# Fitting a nanobody to the helices of a VbhA antitoxin domain

How does a binder cover a greasy helical surface while satisfying the charges beside it? That was the problem posed by an antitoxin VbhA domain-containing protein from Sphingomonadaceae, where phenylalanines, alanines and valines share a site with arginine and glutamate. Every structure and outcome described here was computed, not measured.

Target: MNANTPFPAPRPAISAAERARREKAVSFARGSVRYEGGILTDEIERINARFIAGELTTEEFVSAVGASDTARLG

Starting nanobody: QVQLQESGGGLVQAGGSLRLSCAASGSNFNFFRMGWYRQAPGKEREFVAGIFIIGGSLYADSVKGRFTISRDNAKNTVYLQMNSLKPEDTAVYYCAVNPEPFTEEEFKSARGPGYWGQGTQVTVSS

This is the structural model for those sequences.
Amino acid sequence: MNANTPFPAPRPAISAAERARREKAVSFARGSVRYEGGILTDEIERINARFIAGELTTEEFVSAVGASDTARLG
Amino acid sequence: QVQLQESGGGLVQAGGSLRLSCAASGSNFNFFRMGWYRQAPGKEREFVAGIFIIGGSLYADSVKGRFTISRDNAKNTVYLQMNSLKPEDTAVYYCAVNPEPFTEEEFKSARGPGYWGQGTQVTVSS
């Protein structure tokens, strides 16, 4: 009922420093997956890229990743 | 606002197994990382294991190969399967969560997780 925005709303650009921090944080987590012999799905990497680019807030990012794992199991 | 409820601690013989659980409640949101820390008497709290929402696990060297962390994102719950337990694993085990992404440098700093549980005692006897 409440999913009425199919695209992210425009939002203020994030700073270059924040983009770099987001890249490092995602890279840290991705490294853990690779160390275990896994690979992130294309969907998760698209969500990662949007977060790094500043298109998603932190809350939106975490929610989108969580929904990808749980909703797609059905 | 967020409450963390640990369970599964107790007394176990050396070589035995325990499974810890930690459920997050009081909010309807996911966490970037969930994990476990422990503190033995007279020692500083130390990282044990963590798991990222995008996948991937981290382990302290002292527990690699013996402990396995997993999570259920739908329930906001993290589990720690502890096998081949040793007396030196005796400690209070704390659940901890980070709602926001963090870098490796931030992980190594003293800033730590955003929310902590109250802890559950694990005692491993000979």

Numbering runs sequentially along each chain. All mutations were in the nanobody, and each trial began from the best design so far, called the parent.

## Trial 1: F32W, F102P, F107L

In CDR1, F32 rested against target A29 and F61, while F102 and F107 in CDR3 shared target F28. The variant's predicted grip tightened greatly, and it became the parent.

W32 kept both contacts and added target V62 and V65. L107 stayed on F28, and P102 only brushed the surface. The larger tryptophan ring plausibly covered more hydrophobic area, although no mutation was tested alone.

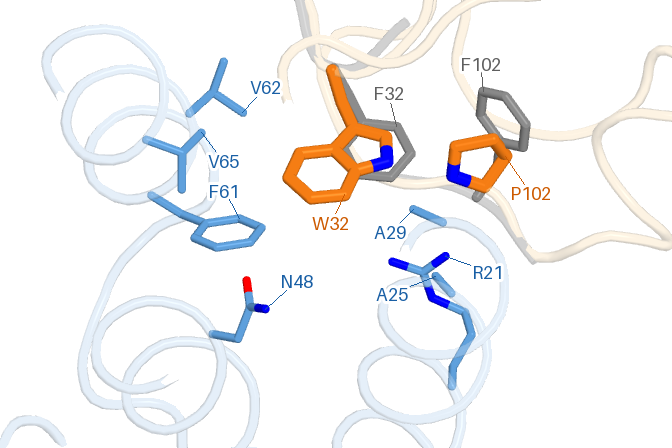
F32W and F102P near target A25, A29, F61 and V65, with old side chains gray, new ones orange and target residues blue. Throughout, dashed lines are the polar contacts of just the one model drawn; a bond that most other predictions lack is treated as absent in the text.

## Trial 2: I54E, L58N, P102L

In CDR2, I54 lay among target A29, V33, L40, V65 and A71, and L58 met target F28 and S32. P102 grazed target A25 and F28. The variant showed sharply reduced predicted binding. No reliable pose emerged, but a charge in I54's nonpolar surroundings was probably costly.

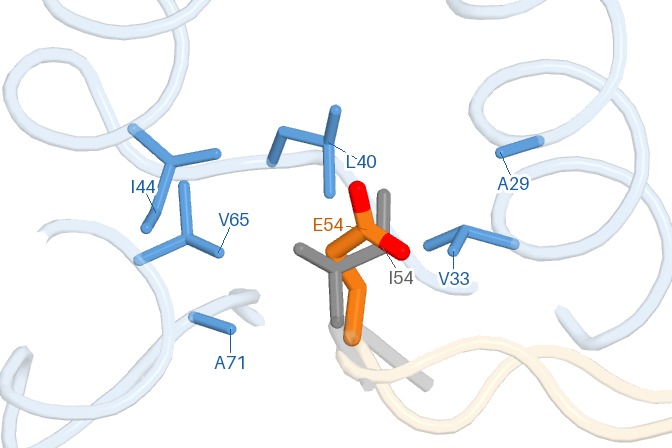
I54E overlaid on the parent's pose, near target V33, L40 and V65.

## Trial 3: N28L, P101Y

N28 in CDR1 had no stable contact. P101 in CDR3 sat against target F51 and F61, with a backbone hydrogen bond to target R21. Carrying both mutations, the nanobody was predicted to be a far weaker binder.

L28 reached target E59, but Y101 lost F61 and the hydrogen bond. Tyrosine may have fitted poorly in proline's compact space.

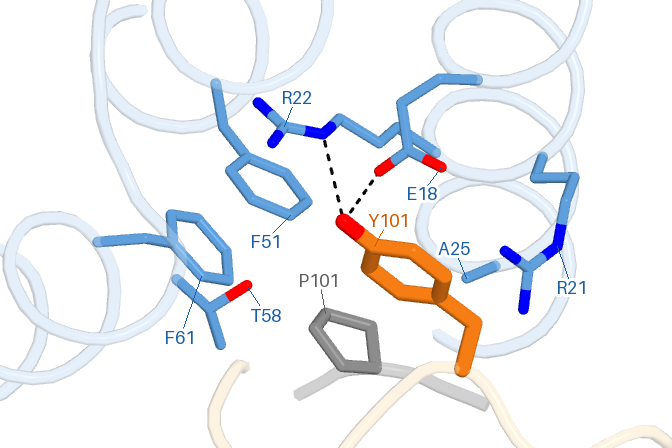
P101Y near target R21, F51 and F61.

## Trial 4: I54L, G55R, L58E

I54 occupied the patch around target V33, which G55 skimmed, and L58 touched target F28 and S32. Predicted binding worsened greatly. With no dependable pose, one guess is that the new charges suited these largely nonpolar neighbors poorly.

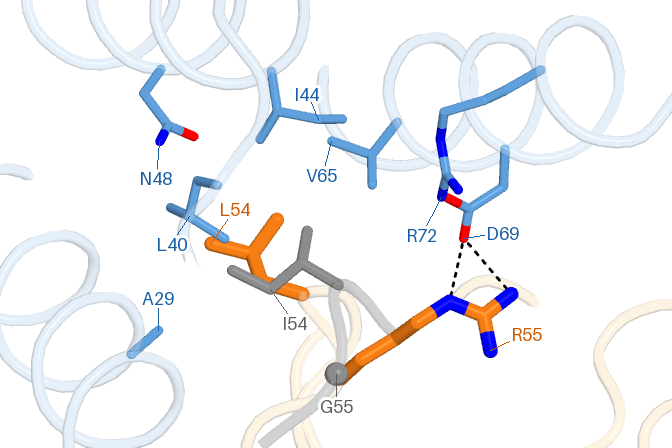
I54L and G55R near target L40, V65 and R72.

## Trial 5: N28Y, E104D

N28 lacked a steady partner, while E104 leaned on target F28. Under these mutations, modelled binding was much worse. The pose was uncertain, leaving the cause open, though the shorter aspartate would offer less surface to an aromatic ring.

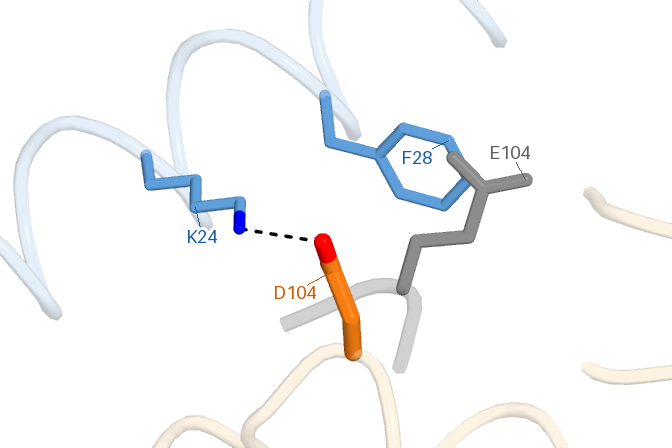
E104D near target K24 and F28.

## Trial 6: L58V, P99L

L58 contacted target F28 and S32, and P99 in CDR3 scarcely reached target T58 and V62. With this pair, the prediction was that the nanobody might well bind more avidly, and it became the parent.

L99 now packed against T58 and V62, V58 retained F28, and nanobody E100 gained a hydrogen bond to target T58, despite nearing the like-charged target E18. Leucine's reach may have helped, though its effect was not separated from that of L58V.

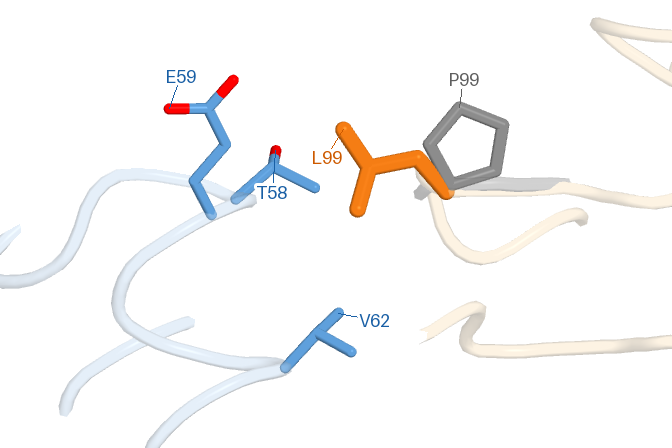
P99L near target T58, E59 and V62.

## Trial 7: G55S, L99V, P101G

G55 brushed target E36 and R72, L99 covered target T58 and V62, and P101 met target R21, F51 and F61. The computed grip loosened drastically. No trustworthy pose was found, but trimming two CDR3 side chains may have sacrificed packing and loop rigidity.

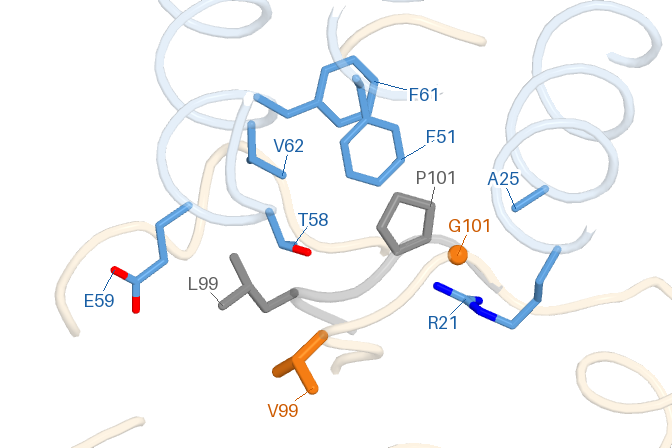
P101G and L99V overlaid on the parent's pose, near target F51, F61 and V62.

## Trial 8: F29S, S57T

F29 in CDR1 made no lasting contact, while S57 in CDR2 hydrogen-bonded to target E36. The variant showed greatly reduced binding in the prediction.

T57 preserved the hydrogen bonds, although nanobody L99 slipped off target V62. The contacts hardly explained so large a drop, and F29 may have been supporting its own loop.

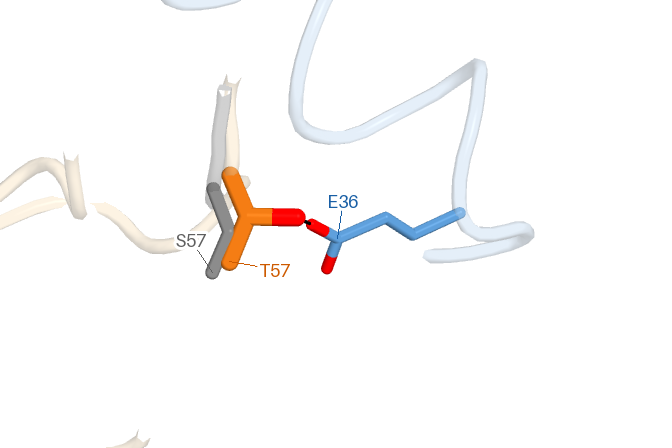
S57T beside target E36.

## Trial 9: F31L, I53V, P101Y

F31 and I53 lightly touched the target helix around V62, and P101 rested on target F51 and F61. Carrying these mutations, the nanobody was expected to bind far more weakly.

All three new residues packed against the target, but W32 lost target A29 and V65, and I54 lost target A71. Y101 now reached A29 itself, suggesting that it crowded the tryptophan.

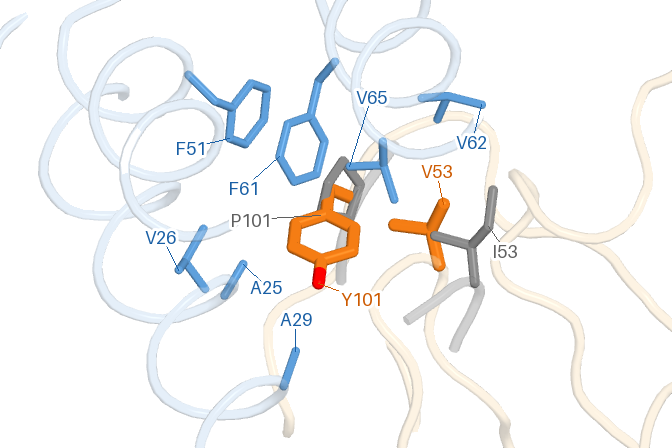
P101Y and I53V near target A29, F51, F61 and V65.

## Trial 10: I53V, P101A, P102E

I53 skimmed target V62, V65 and G66, P101 engaged target R21, F51 and F61, and P102 grazed target A25 and F28. Computed binding worsened steeply. The placement was unreliable, but removing consecutive prolines could have made CDR3 too flexible.

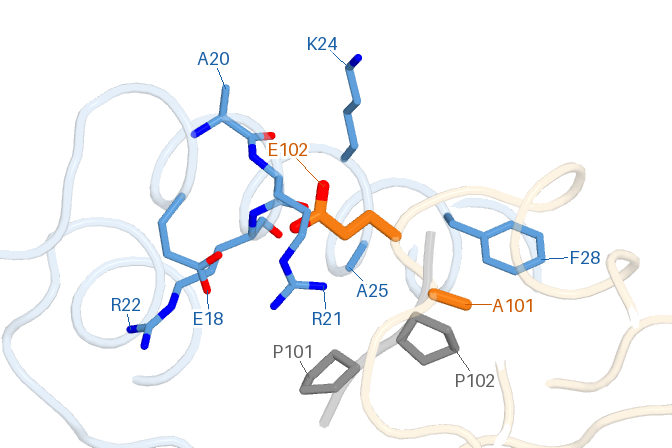
P101A and P102E overlaid on the parent's pose, near target R21, A25 and F28.

## Trial 11: F52M, P101I, P102M

F52 in CDR2 spanned target F28, A29 and S32. P101 lay on target F51 and F61, beside the loosely engaged P102. Under these mutations, predicted binding was far worse.

I101 kept proline's contacts and M102 remained peripheral, but M52 lost S32, and W32 lost target V62 and V65. Changes in side-chain shape apparently disturbed neighboring packing.

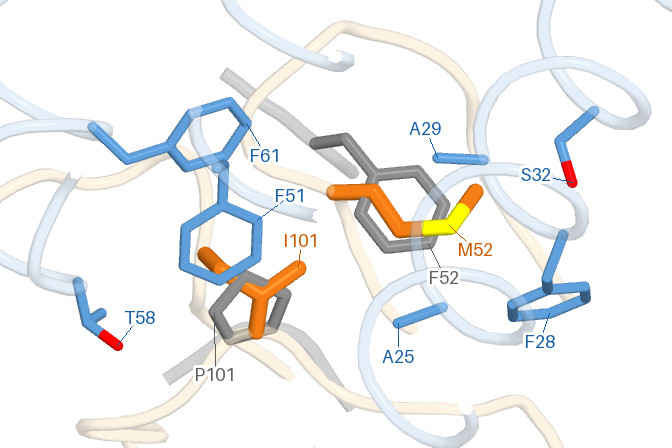
P101I and F52M near target F28, S32, F51 and F61.

## Trial 12: I54F, G56R, P101Y

I54 touched target A29, V33, L40 and A71, G56 brushed the area around target E36, and P101 met target F51 and F61. With these mutations, the nanobody was predicted to bind much less avidly.

The pose shifted, F54 exchanged L40 and A71 for target I44, and W32 lost target A29 and F61. Three larger residues may have been too much to accommodate.

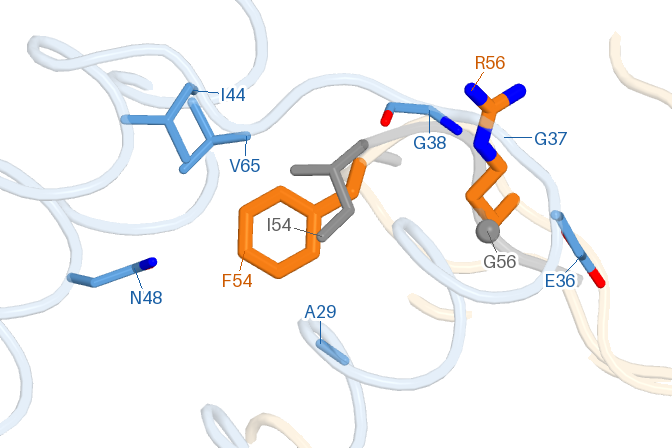
I54F and G56R near target A29, E36 and I44.

## Trial 13: F31L, S57T, L107P

F31 grazed target V62, S57 hydrogen-bonded to target E36, and L107 rested on target F28. The modelled grip loosened severely. No convincing pose showed why, although proline at 107 might have distorted CDR3.

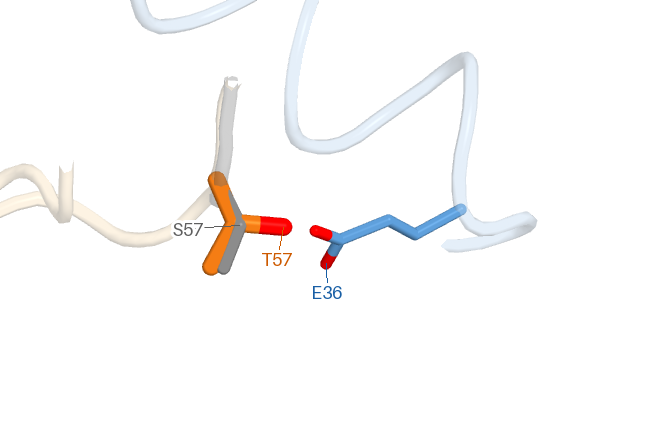
S57T overlaid on the parent's pose, beside target E36.

## Trial 14: G55Y, G56R, V58I

Both glycines lay in light contact with target E36 and R72, while V58 touched target F28. The variant showed much poorer predicted binding.

Y55 found target L73, and R56 met target V33 and E36, but I58 only brushed F28, and nanobody F52 lost all three packing partners. Bulk at the glycines may have lifted CDR2 out of place.

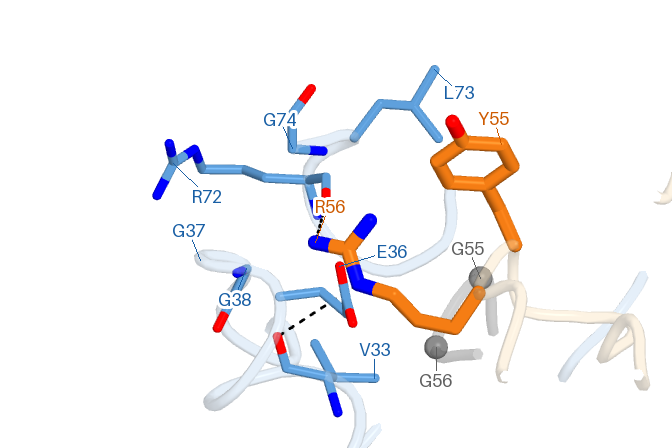
G56R and G55Y near target V33, E36 and L73.

## Trial 15: I53F, P101D

I53 just reached target V62, V65 and G66, while P101 nestled against target F51 and F61. Carrying this pair, the nanobody was computed to be a much weaker binder. The pose was unresolved, but a carboxylate between two phenylalanines would likely be unfavorable.

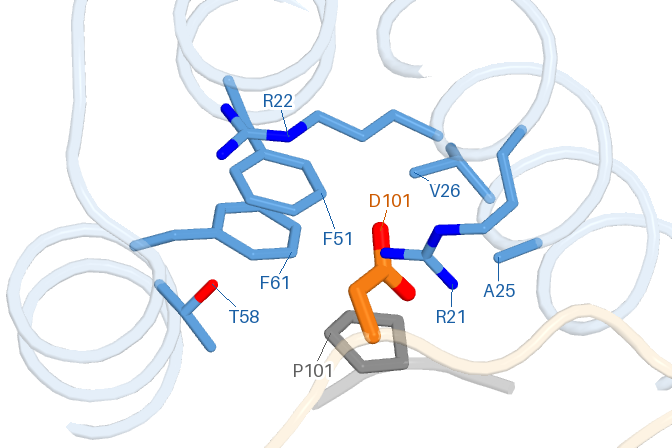
P101D overlaid on the parent's pose, near target R21, F51 and F61.

## Trial 16: G56Y, S57R

G56 skimmed target S32, V33, E36 and R72, and S57 hydrogen-bonded to E36. Predicted binding worsened sharply.

Y56 packed against V33, but R57 lost the hydrogen bonds, the pose moved, and nanobody W32 and I54 both shed contacts. Fit seemingly mattered more than offering E36 an opposite charge.

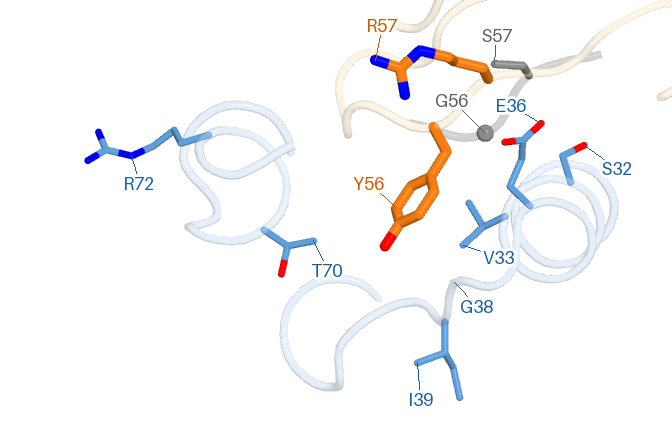
G56Y and S57R near target S32, V33 and E36.

## The resulting design: F32W, L58V, P99L, F102P, F107L

The best design came from trial 6 and retained the mutations of trial 1. Its predicted binding was far better than that of the starting nanobody, with a confidently modelled interface.

Final nanobody: QVQLQESGGGLVQAGGSLRLSCAASGSNFNFWRMGWYRQAPGKEREFVAGIFIIGGSVYADSVKGRFTISRDNAKNTVYLQMNSLKPEDTAVYYCAVNLEPPTEEELKSARGPGYWGQGTQVTVSS

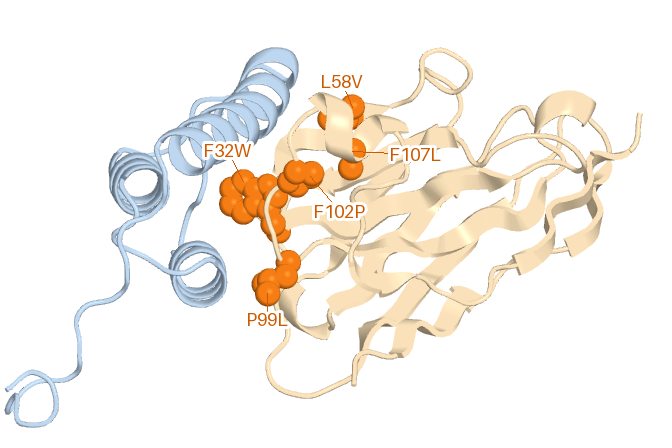
The final complex, with the target pale blue, the nanobody pale orange and the mutated side chains as orange spheres.

## What this target wants

The predictions favored broad hydrophobic coverage: tryptophan at nanobody position 32 over target A29, F61, V62 and V65, leucine at 99 against target T58 and V62, and isoleucine at 54 beside target V33 and L40. Target F28 was surrounded by nanobody F52, V58, E104 and L107, so its partners did not all need to be aromatic.

They also favored a compact proline at 101 against target F51 and F61, a small hydrogen-bonding serine at 57 facing target E36, and glutamates at 100 and 106 forming salt bridges with target R21.

They disfavored designs that replaced P101, enlarged G55 or G56, or put polar or charged residues at 54 or 58. Because mutations always came in groups, these position-specific lessons remain inferences. New contacts repeatedly failed to pay off when W32 or F52 lost theirs.